# Designing a nanobody against inorganic pyrophosphatase

Target, inorganic pyrophosphatase: MNPWHDIALERITPENFIAVIEIPKGSKKKYELDKETGLIRLDRILFTSTHYPANYGFIPRTYADDNDPLDVLVLCSEVLDPLTIVECYPIGVVKMVDNHEVDEKIIAIPFHDPVYSGYRDVSTLPQHIMHEISHFFEVYKELEHSETSVKMVVDREKALAIIQRSIQTYADTFGAKTRGAKAGKPTGKGGTKTPSVRPKASMVRPKAAPAATERTAAPGKPVAYTRRSSGN

Starting nanobody, numbered sequentially: QVQLQESGGGLVQAGGSLRLSCAASGSIKKLYMMGWYRQAPGKQRELVAAIFSGDDTYYANSVKGRFTISRDNAANTVYLQMNSLKPEDTAVYYCNVDALWLDGLFKDYWGQGTQVTVSS

This is the structural model for those sequences.
Amino acid sequence: MNPWHDIALERITPENFIAVIEIPKGSKKKYELDKETGLIRLDRILFTSTHYPANYGFIPRTYADDNDPLDVLVLCSEVLDPLTIVECYPIGVVKMVDNHEVDEKIIAIPFHDPVYSGYRDVSTLPQHIMHEISHFFEVYKELEHSETSVKMVVDREKALAIIQRSIQTYADTFGAKTRGAKAGKPTGKGGTKTPSVRPKASMVRPKAAPAATERTAAPGKPVAYTRRSSGN
Amino acid sequence: QVQLQESGGGLVQAGGSLRLSCAASGSIKKLYMMGWYRQAPGKQRELVAAIFSGDDTYYANSVKGRFTISRDNAANTVYLQMNSLKPEDTAVYYCNVDALWLDGLFKDYWGQGTQVTVSS
Repeated sequence: MNPWHDIALERITPENFIAVIEIPKGSKKKYELDKETGLIRLDRILFTSTHYPANYGFIPRTYADDNDPLDVLVLCSEVLDPLTIVECYPIGVVKMVDNHEVDEKIIAIPFHDPVYSGYRDVSTLPQHIMHEISHFFEVYKELEHSETSVKMVVDREKALAIIQRSIQTYADTFGAKTRGAKAGKPTGKGGTKTPSVRPKASMVRPKAAPAATERTAAPGKPVAYTRRSSGN
Repeated sequence: QVQLQESGGGLVQAGGSLRLSCAASGSIKKLYMMGWYRQAPGKQRELVAAIFSGDDTYYANSVKGRFTISRDNAANTVYLQMNSLKPEDTAVYYCNVDALWLDGLFKDYWGQGTQVTVSS
């Protein structure tokens, strides 16, 4: 089971999508999906005293950049455990620069959270929530000597467009090779090929580094996977 | 600094066509997205169509199959071909360009808006 590839395609639309949680709100543990195994691996403990301001993860069946799925921040009244799946709708996007590359994080709300379900666009969200999110991403790598900067927050309409493109890019990249491309009817699904969960391009996902390329099955370190869209 | 110049709006009968254009005055270092929003009186602004740096396109469901977005990279210009226009397409159309500009700024810019009116 690989949560990036094995969620049924019809559960992933721009208006209603599954988010897979990697990092619980309030955590300093930078968990990431291990593309080879589909497990959650610990990339690192954050060097700063900052903590993730929201539940953080990715949208299955999307391709953002450099072999990574599209990132998502899930605004929820509760802390969500790693590998929890949650049905969400988008309200906006945080755009930032990370190591000189543009990175996008969808801001989303669970359909079934009675506290947050009244917010339909970031413009109606209490401003301090977005201030805390922006501040976190501006400083959370400071003691790792990495440059990050939040540049802007854009509306739900752009979020829909970005998600749709990421779904299409996924289909173009993996559609000929994955068995999970169609509806969730598991009957008759025969041979599959392991999706191209190559750590090579996404190897730039970890900290400061192009380090992912250093981990070609070496007995040393795990693949240095970060959301450094590296495509950076 | 950066200005977006929109043109091509106007009055047209239902079933007709218009072509909108938007030219950006700044030099783009890295294009992220160009597109068109529209806003009818009393309604929220909606993204109608967008084109990304790799030429992937997005269309709102209400306009799929009728509108086509395209761009000319050499001229920093985006176009919206609007066919089979309906009265419900009546709105002010706004160009939006989201890019890293050669002056070092990363931001999006909005045009002044151009009126499109579709009479029945």

Every structure and outcome here is computed rather than measured.

## 1. Y32->H/Y58->L/F106->P

How does this mutant change affinity for the target?

Prediction: Probably lowers it sharply. In the baseline, our starting design, CDR1's Y32 touches target K95 and hydrogen-bonds to target E104. CDR2's Y58 rests against target A161 and Q164, and CDR3's F106 against target K95, V102 and K151. The mutant cannot be placed reliably, perhaps because three aromatic contacts shrink at once.

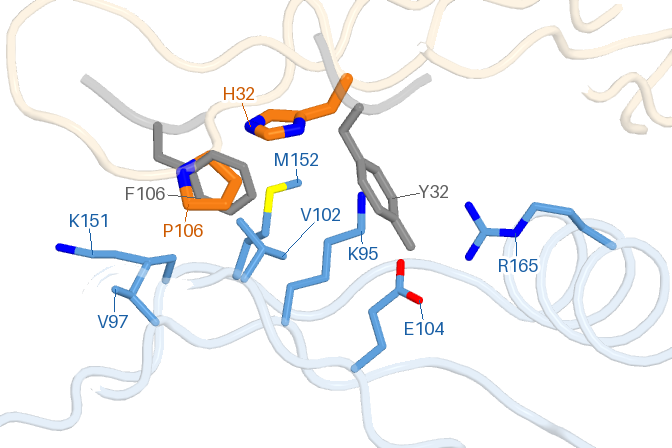
Y32->H and F106->P overlaid on the baseline pose near target K95, V102 and E104, with old side chains gray, new ones orange and target residues blue. Dashes in these pictures mark polar contacts in a single prediction; only those that persist from model to model count as bonds in the text.

## 2. D56->N/D108->N

Is this pair harmful or helpful to binding?

Prediction: Harmful, apparently. The pose shifts, with CDR2's N56 still touching target R165 and CDR3's N108 still touching target M152. But a neutral amide cannot keep D108's salt bridge to target K158. Removing negative charge beside basic residues plausibly explains the decline.

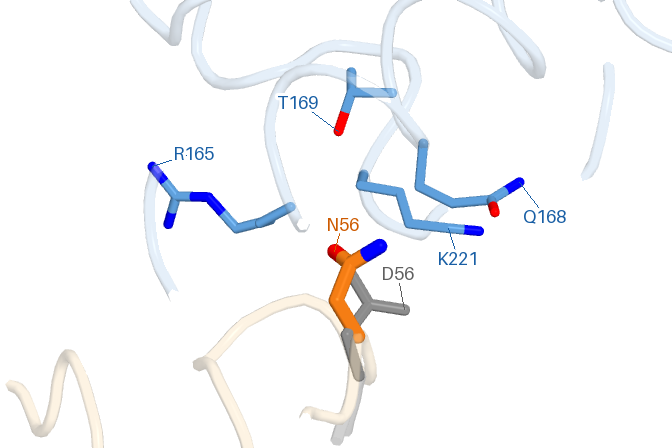
D56->N near target R165, Q168 and T169.

## 3. Y32->H/F52->V/D98->W

Would you call this mutant affinity-enhancing, affinity-reducing or neutral?

Prediction: Strongly affinity-reducing. Besides altering Y32, it shrinks CDR2's F52, which covers target helix residues A161, I162 and R165. It also puts a bulky, uncharged ring where CDR3's D98 forms salt bridges to target K95 and K158. No dependable pose emerges, and any of the swaps could be responsible.

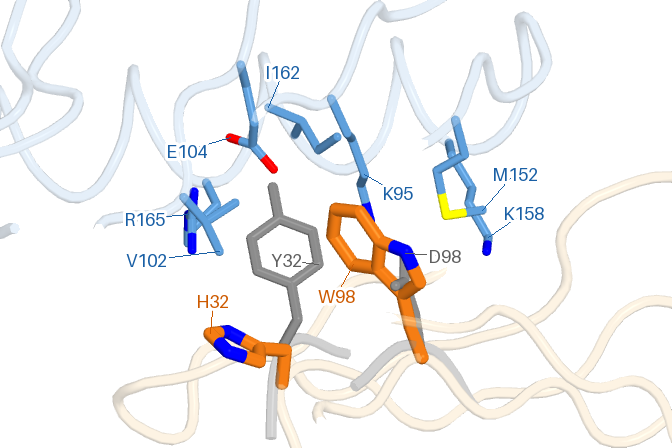
D98->W and Y32->H overlaid on the baseline pose near target K95, E104 and K158.

## 4. Y32->S/F52->L/Y58->A

Does this mutant improve on the baseline?

Prediction: No, it's a large step backward. The binder loses its ring beside target K95 and E104, along with both rings on the target helix around A161. The resulting pose is uncertain; smaller side chains presumably cover too little surface.

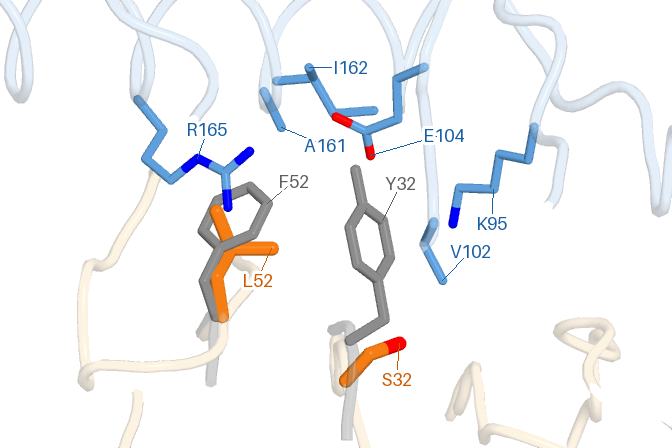
Y32->S and F52->L overlaid on the baseline pose near target E104, A161 and I162.

## 5. L105->D/D108->E

What do these CDR3 swaps do to affinity?

Prediction: Probably raise it. Binder L105 has no lasting contact, whereas D105 forms a salt bridge to target K151. The longer E108 keeps the bridge to target K158 but leaves target M152, which binder D98 now touches in a shifted pose. Another acid facing the lysines may explain the gain, though neither swap is tested alone. This mutant becomes the baseline.

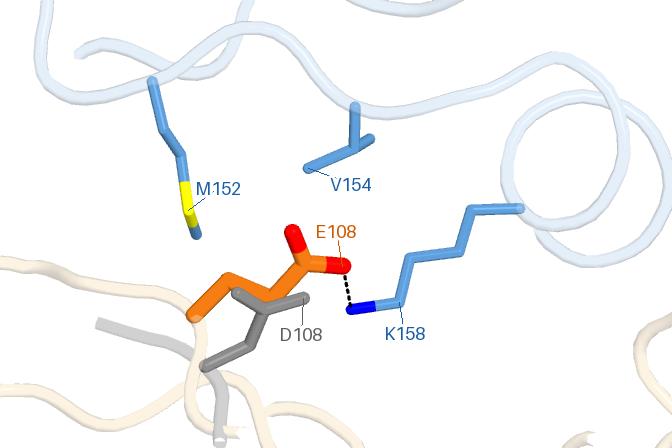
D108->E beside target M152, V154 and K158.

## 6. D98->Y/G104->E

Do these swaps hurt or help binding?

Prediction: They appear to hurt. Binder Y98 lies against target K95, M152, V154 and K158, but cannot replace the aspartate's salt bridges. Binder G104 only grazes target K151, and its replacement finds no stable partner. As the pose shifts, framework Y37 trades packing on target K158 for a hydrogen bond. Charge pairing seems to matter more here than bulk.

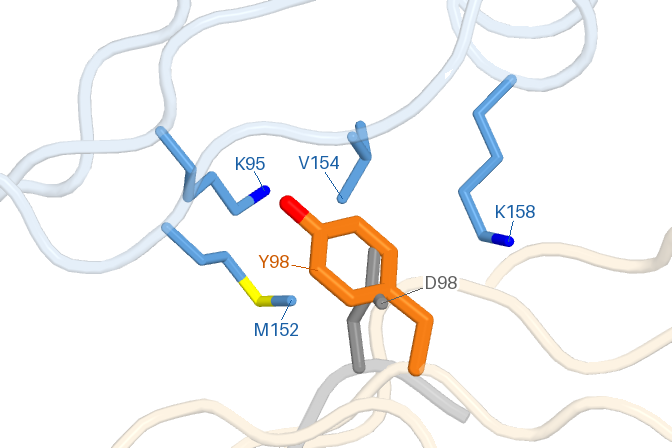
D98->Y among target K95, M152, V154 and K158.

## 7. Y58->Q/D98->F

Is this mutant affinity-enhancing, affinity-reducing or neutral?

Prediction: Strongly affinity-reducing. A flexible, polar side chain replaces the binder's ring on target A161 and Q164, while a hydrophobic ring replaces its acid between target K95 and K158. Either mismatch could explain why no trustworthy pose is found.

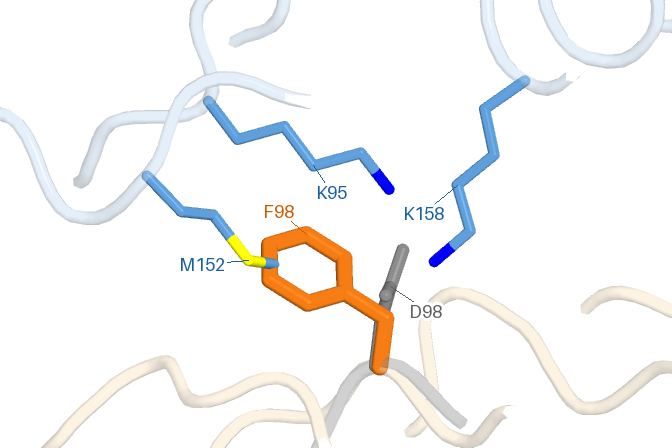
D98->F overlaid on the baseline pose beside target K95, M152 and K158.

## 8. M33->K/N96->H/D98->S

Is this an improvement over the baseline?

Prediction: No, it's far behind. All three original binder residues meet target K158: M33 in CDR1 by packing, N96 in CDR3 by a hydrogen bond, and D98 by a salt bridge. The mutant has no reliable placement. Adding a positive charge while removing a negative one probably makes this pocket inhospitable to lysine.

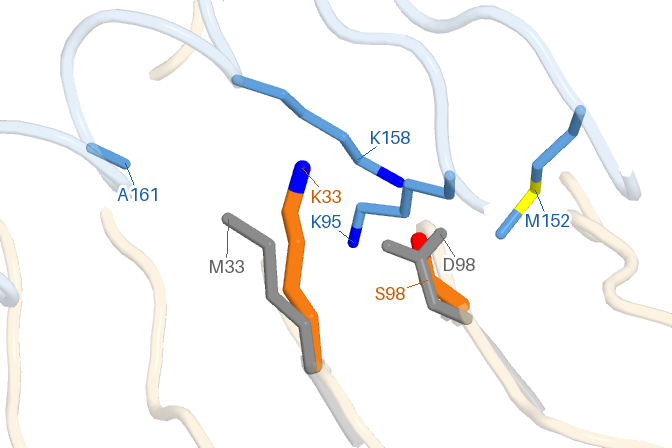
M33->K and D98->S overlaid on the baseline pose near target K95 and K158.

## 9. M33->E/F52->L/L102->R

How does this combination affect affinity?

Prediction: Probably lowers it greatly. The nanobody adopts a different pose. Its residue 33 leaves target K158 for salt bridges to K95 and K151, while residue 52 leaves the helix for target K151 and M152. CDR3's residue 102 has no persistent contact before or after. New salt bridges apparently cannot make up for losing the original arrangement.

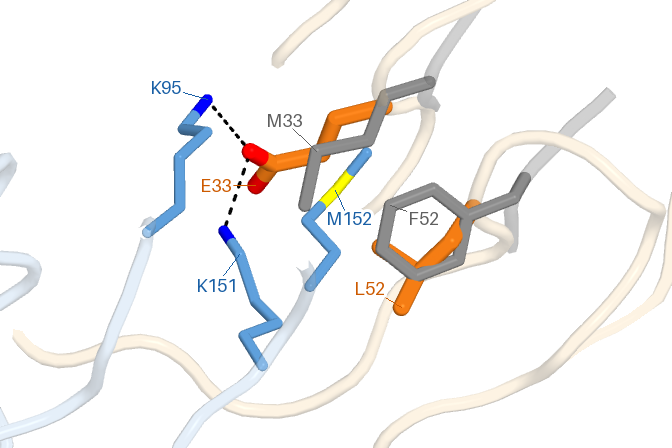
F52->L and M33->E near target K95, K151 and M152, with the old binder overlaid on the new pose.

## 10. F52->K/G104->L

Is this pair harmful or helpful?

Prediction: Very harmful, apparently. Binder K52 would put a positive charge beside target R165, where a ring covers A161 and I162. Binder L104 adds bulk to a flexible CDR3 position that only brushes target K151. The pose is unresolved, so repulsion and loop strain remain conjectures.

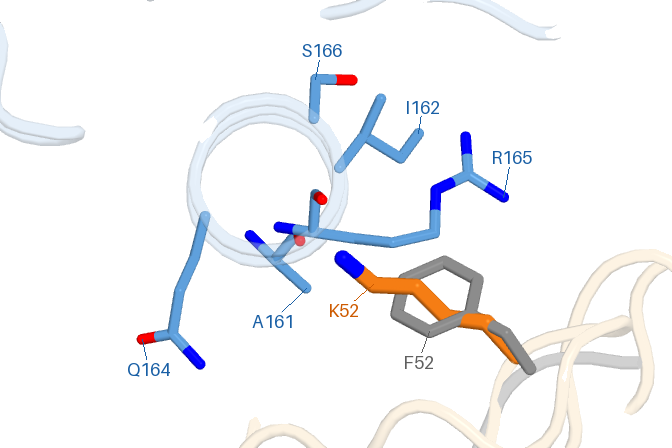
F52->K overlaid on the baseline pose beside target A161, I162 and R165.

## 11. K29->Y/F52->W/G54->N

Where does this mutant fall: affinity-enhancing, affinity-reducing or neutral?

Prediction: Affinity-enhancing. Binder W52 keeps the contacts with target A161, I162 and R165, using a broader ring. Two previously unengaged positions join in: CDR1's Y29 rests on target H100, and CDR2's N54 hydrogen-bonds to target R165.

The pose shifts, adding a salt bridge from binder D56 to target R165. Binder L47 now also touches target K158, and binder L100 reaches target V97. The wider interface plausibly explains the gain, and all three swaps enter the baseline.

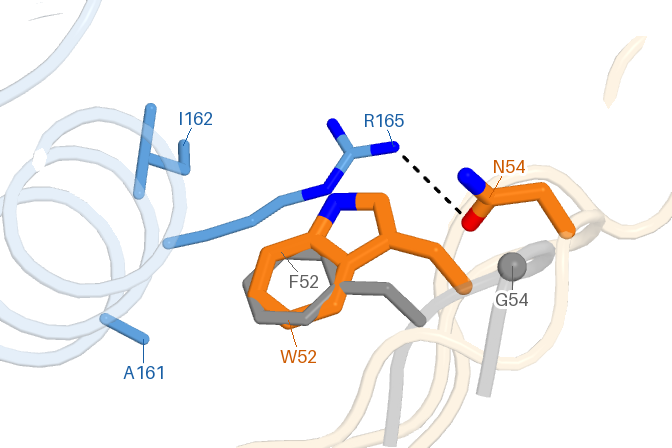
F52->W and G54->N beside target A161, I162 and R165.

## 12. Y29->E/L100->G

Does this mutant beat the baseline?

Prediction: No, it's a step backward. Binder residue 29 loses target H100, and CDR3's residue 100 loses target V97. In the shifted pose, binder Y32 leaves target V102, while binder D98 loses target M152 and its bridge to K158. New links from binder Y32, R45 and W101 to target E104, D155 and V97, respectively, seem insufficient compensation.

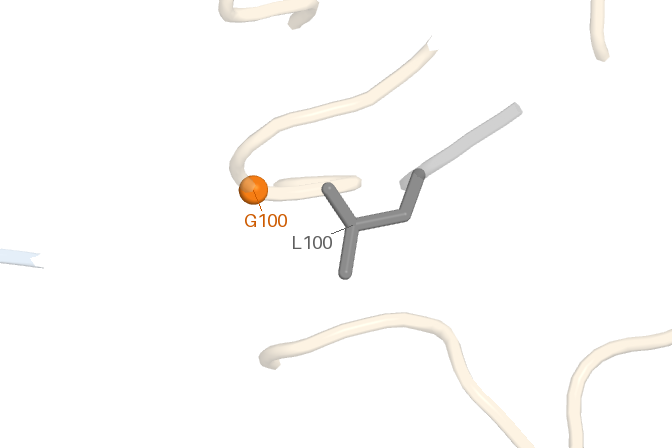
L100->G, with the old binder overlaid on the new pose and no target residue close enough to draw.

## 13. L102->R/F106->L

How do these CDR3 swaps change affinity?

Prediction: Probably leave it about unchanged. Binder residue 102 hydrogen-bonds to target H100 through its backbone, which arginine preserves. Binder L106 keeps the phenylalanine's partners, target K95, V97, V102, K151 and M152, suggesting that a smaller hydrophobic group suffices. The pose shifts and binder Y32 gains a hydrogen bond to target E104, but the baseline stands.

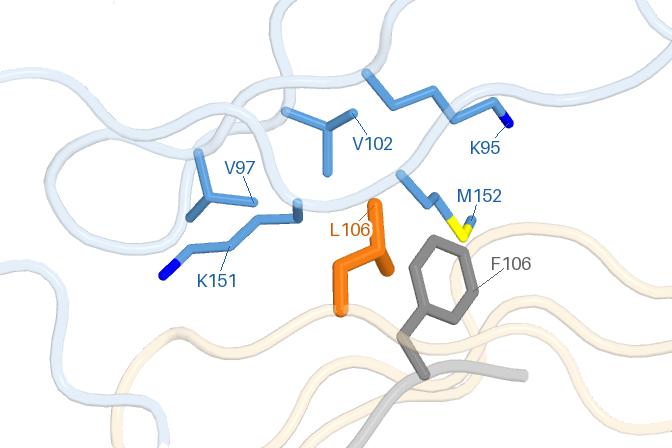
F106->L among target K95, V97, V102, K151 and M152.

## 14. Y29->S/Y32->F/D98->T

Is this trio harmful or helpful?

Prediction: Very harmful, apparently. The binder settles into another pose, with S29 no longer reaching target H100. Its residue 32 moves from target V102 and E104 to V97, H100 and E101. Its T98 hydrogen-bonds to target K151, abandoning K95, M152 and K158. Losing the acidic anchor may contribute, but the swaps cannot be separated.

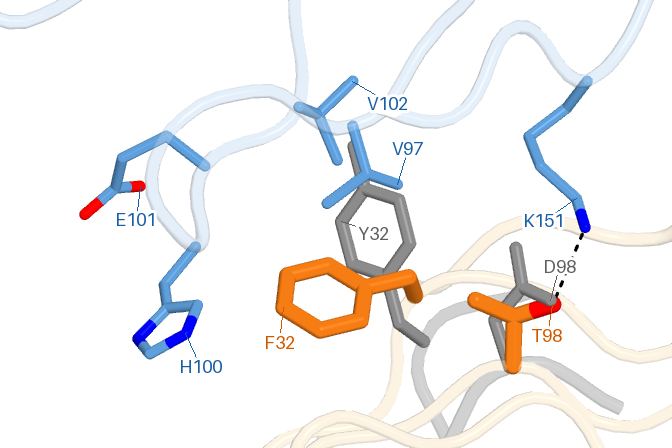
Y32->F and D98->T near target V97, H100 and K151, with the old binder overlaid on the new pose.

## 15. L102->I/F106->L

Would you classify this mutant as affinity-enhancing, affinity-reducing or neutral?

Prediction: Roughly neutral. Binder I102 retains the backbone bond to target H100, and L106 retains the patch around target V97 and M152. Again the pose shifts and binder Y32 hydrogen-bonds to target E104. The similar results with isoleucine and arginine suggest that side chain 102 matters little. The baseline stays.

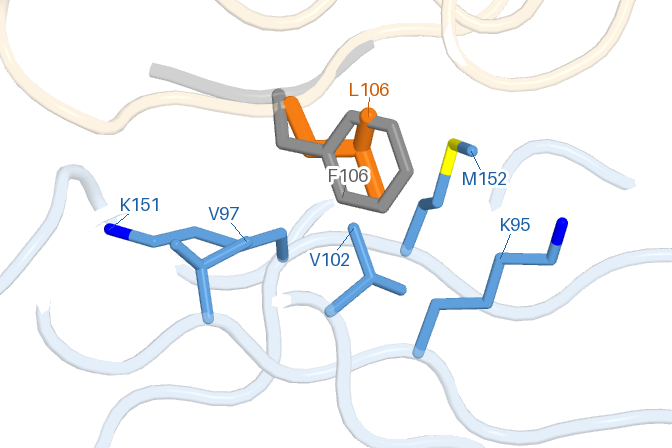
F106->L beside target V97, V102 and M152.

## What the target wants

The best design is mutant 11, carrying K29->Y/F52->W/G54->N/L105->D/D108->E. Its modelled pose is confident, and it is predicted to bind far better than the start.

Final sequence: QVQLQESGGGLVQAGGSLRLSCAASGSIYKLYMMGWYRQAPGKQRELVAAIWSNDDTYYANSVKGRFTISRDNAANTVYLQMNSLKPEDTAVYYCNVDALWLDGDFKEYWGQGTQVTVSS

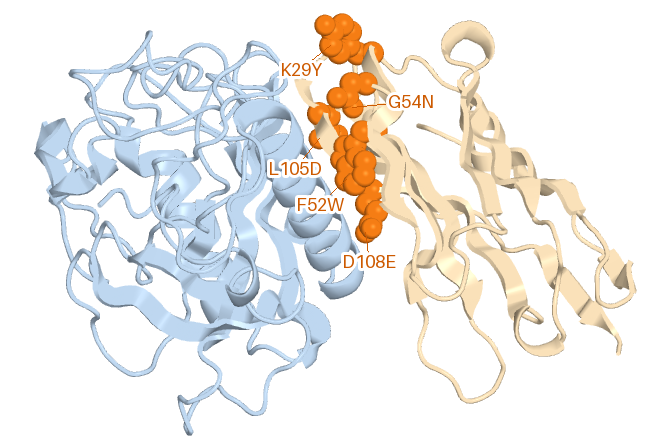
The final complex, target pale blue and binder pale orange, with side chains changed from the start as orange spheres.

Because swaps always come in groups, individual preferences are inferences. The predictions favor acids at binder 98, facing target K95 and K158, and at 108, facing K158. Binder M33 and N96 also hold that lysine, while framework Y37 and L47 hydrogen-bond to target D155 and E157. Binder D105 is less certain, since its salt bridge is absent from the final interface.

Along the target helix, they favor aromatics at binder 52 and 58, with N54 and D56 engaging target R165. Around target V97, H100 and V102, they favor binder Y29, Y32 and L100, plus phenylalanine or leucine at 106. Binder 102 tolerates varied side chains.

The predictions argue against neutralizing the binder's interface acids, adding lysine beside the target's basic residues, or shrinking the rings at binder 32, 52 and 58.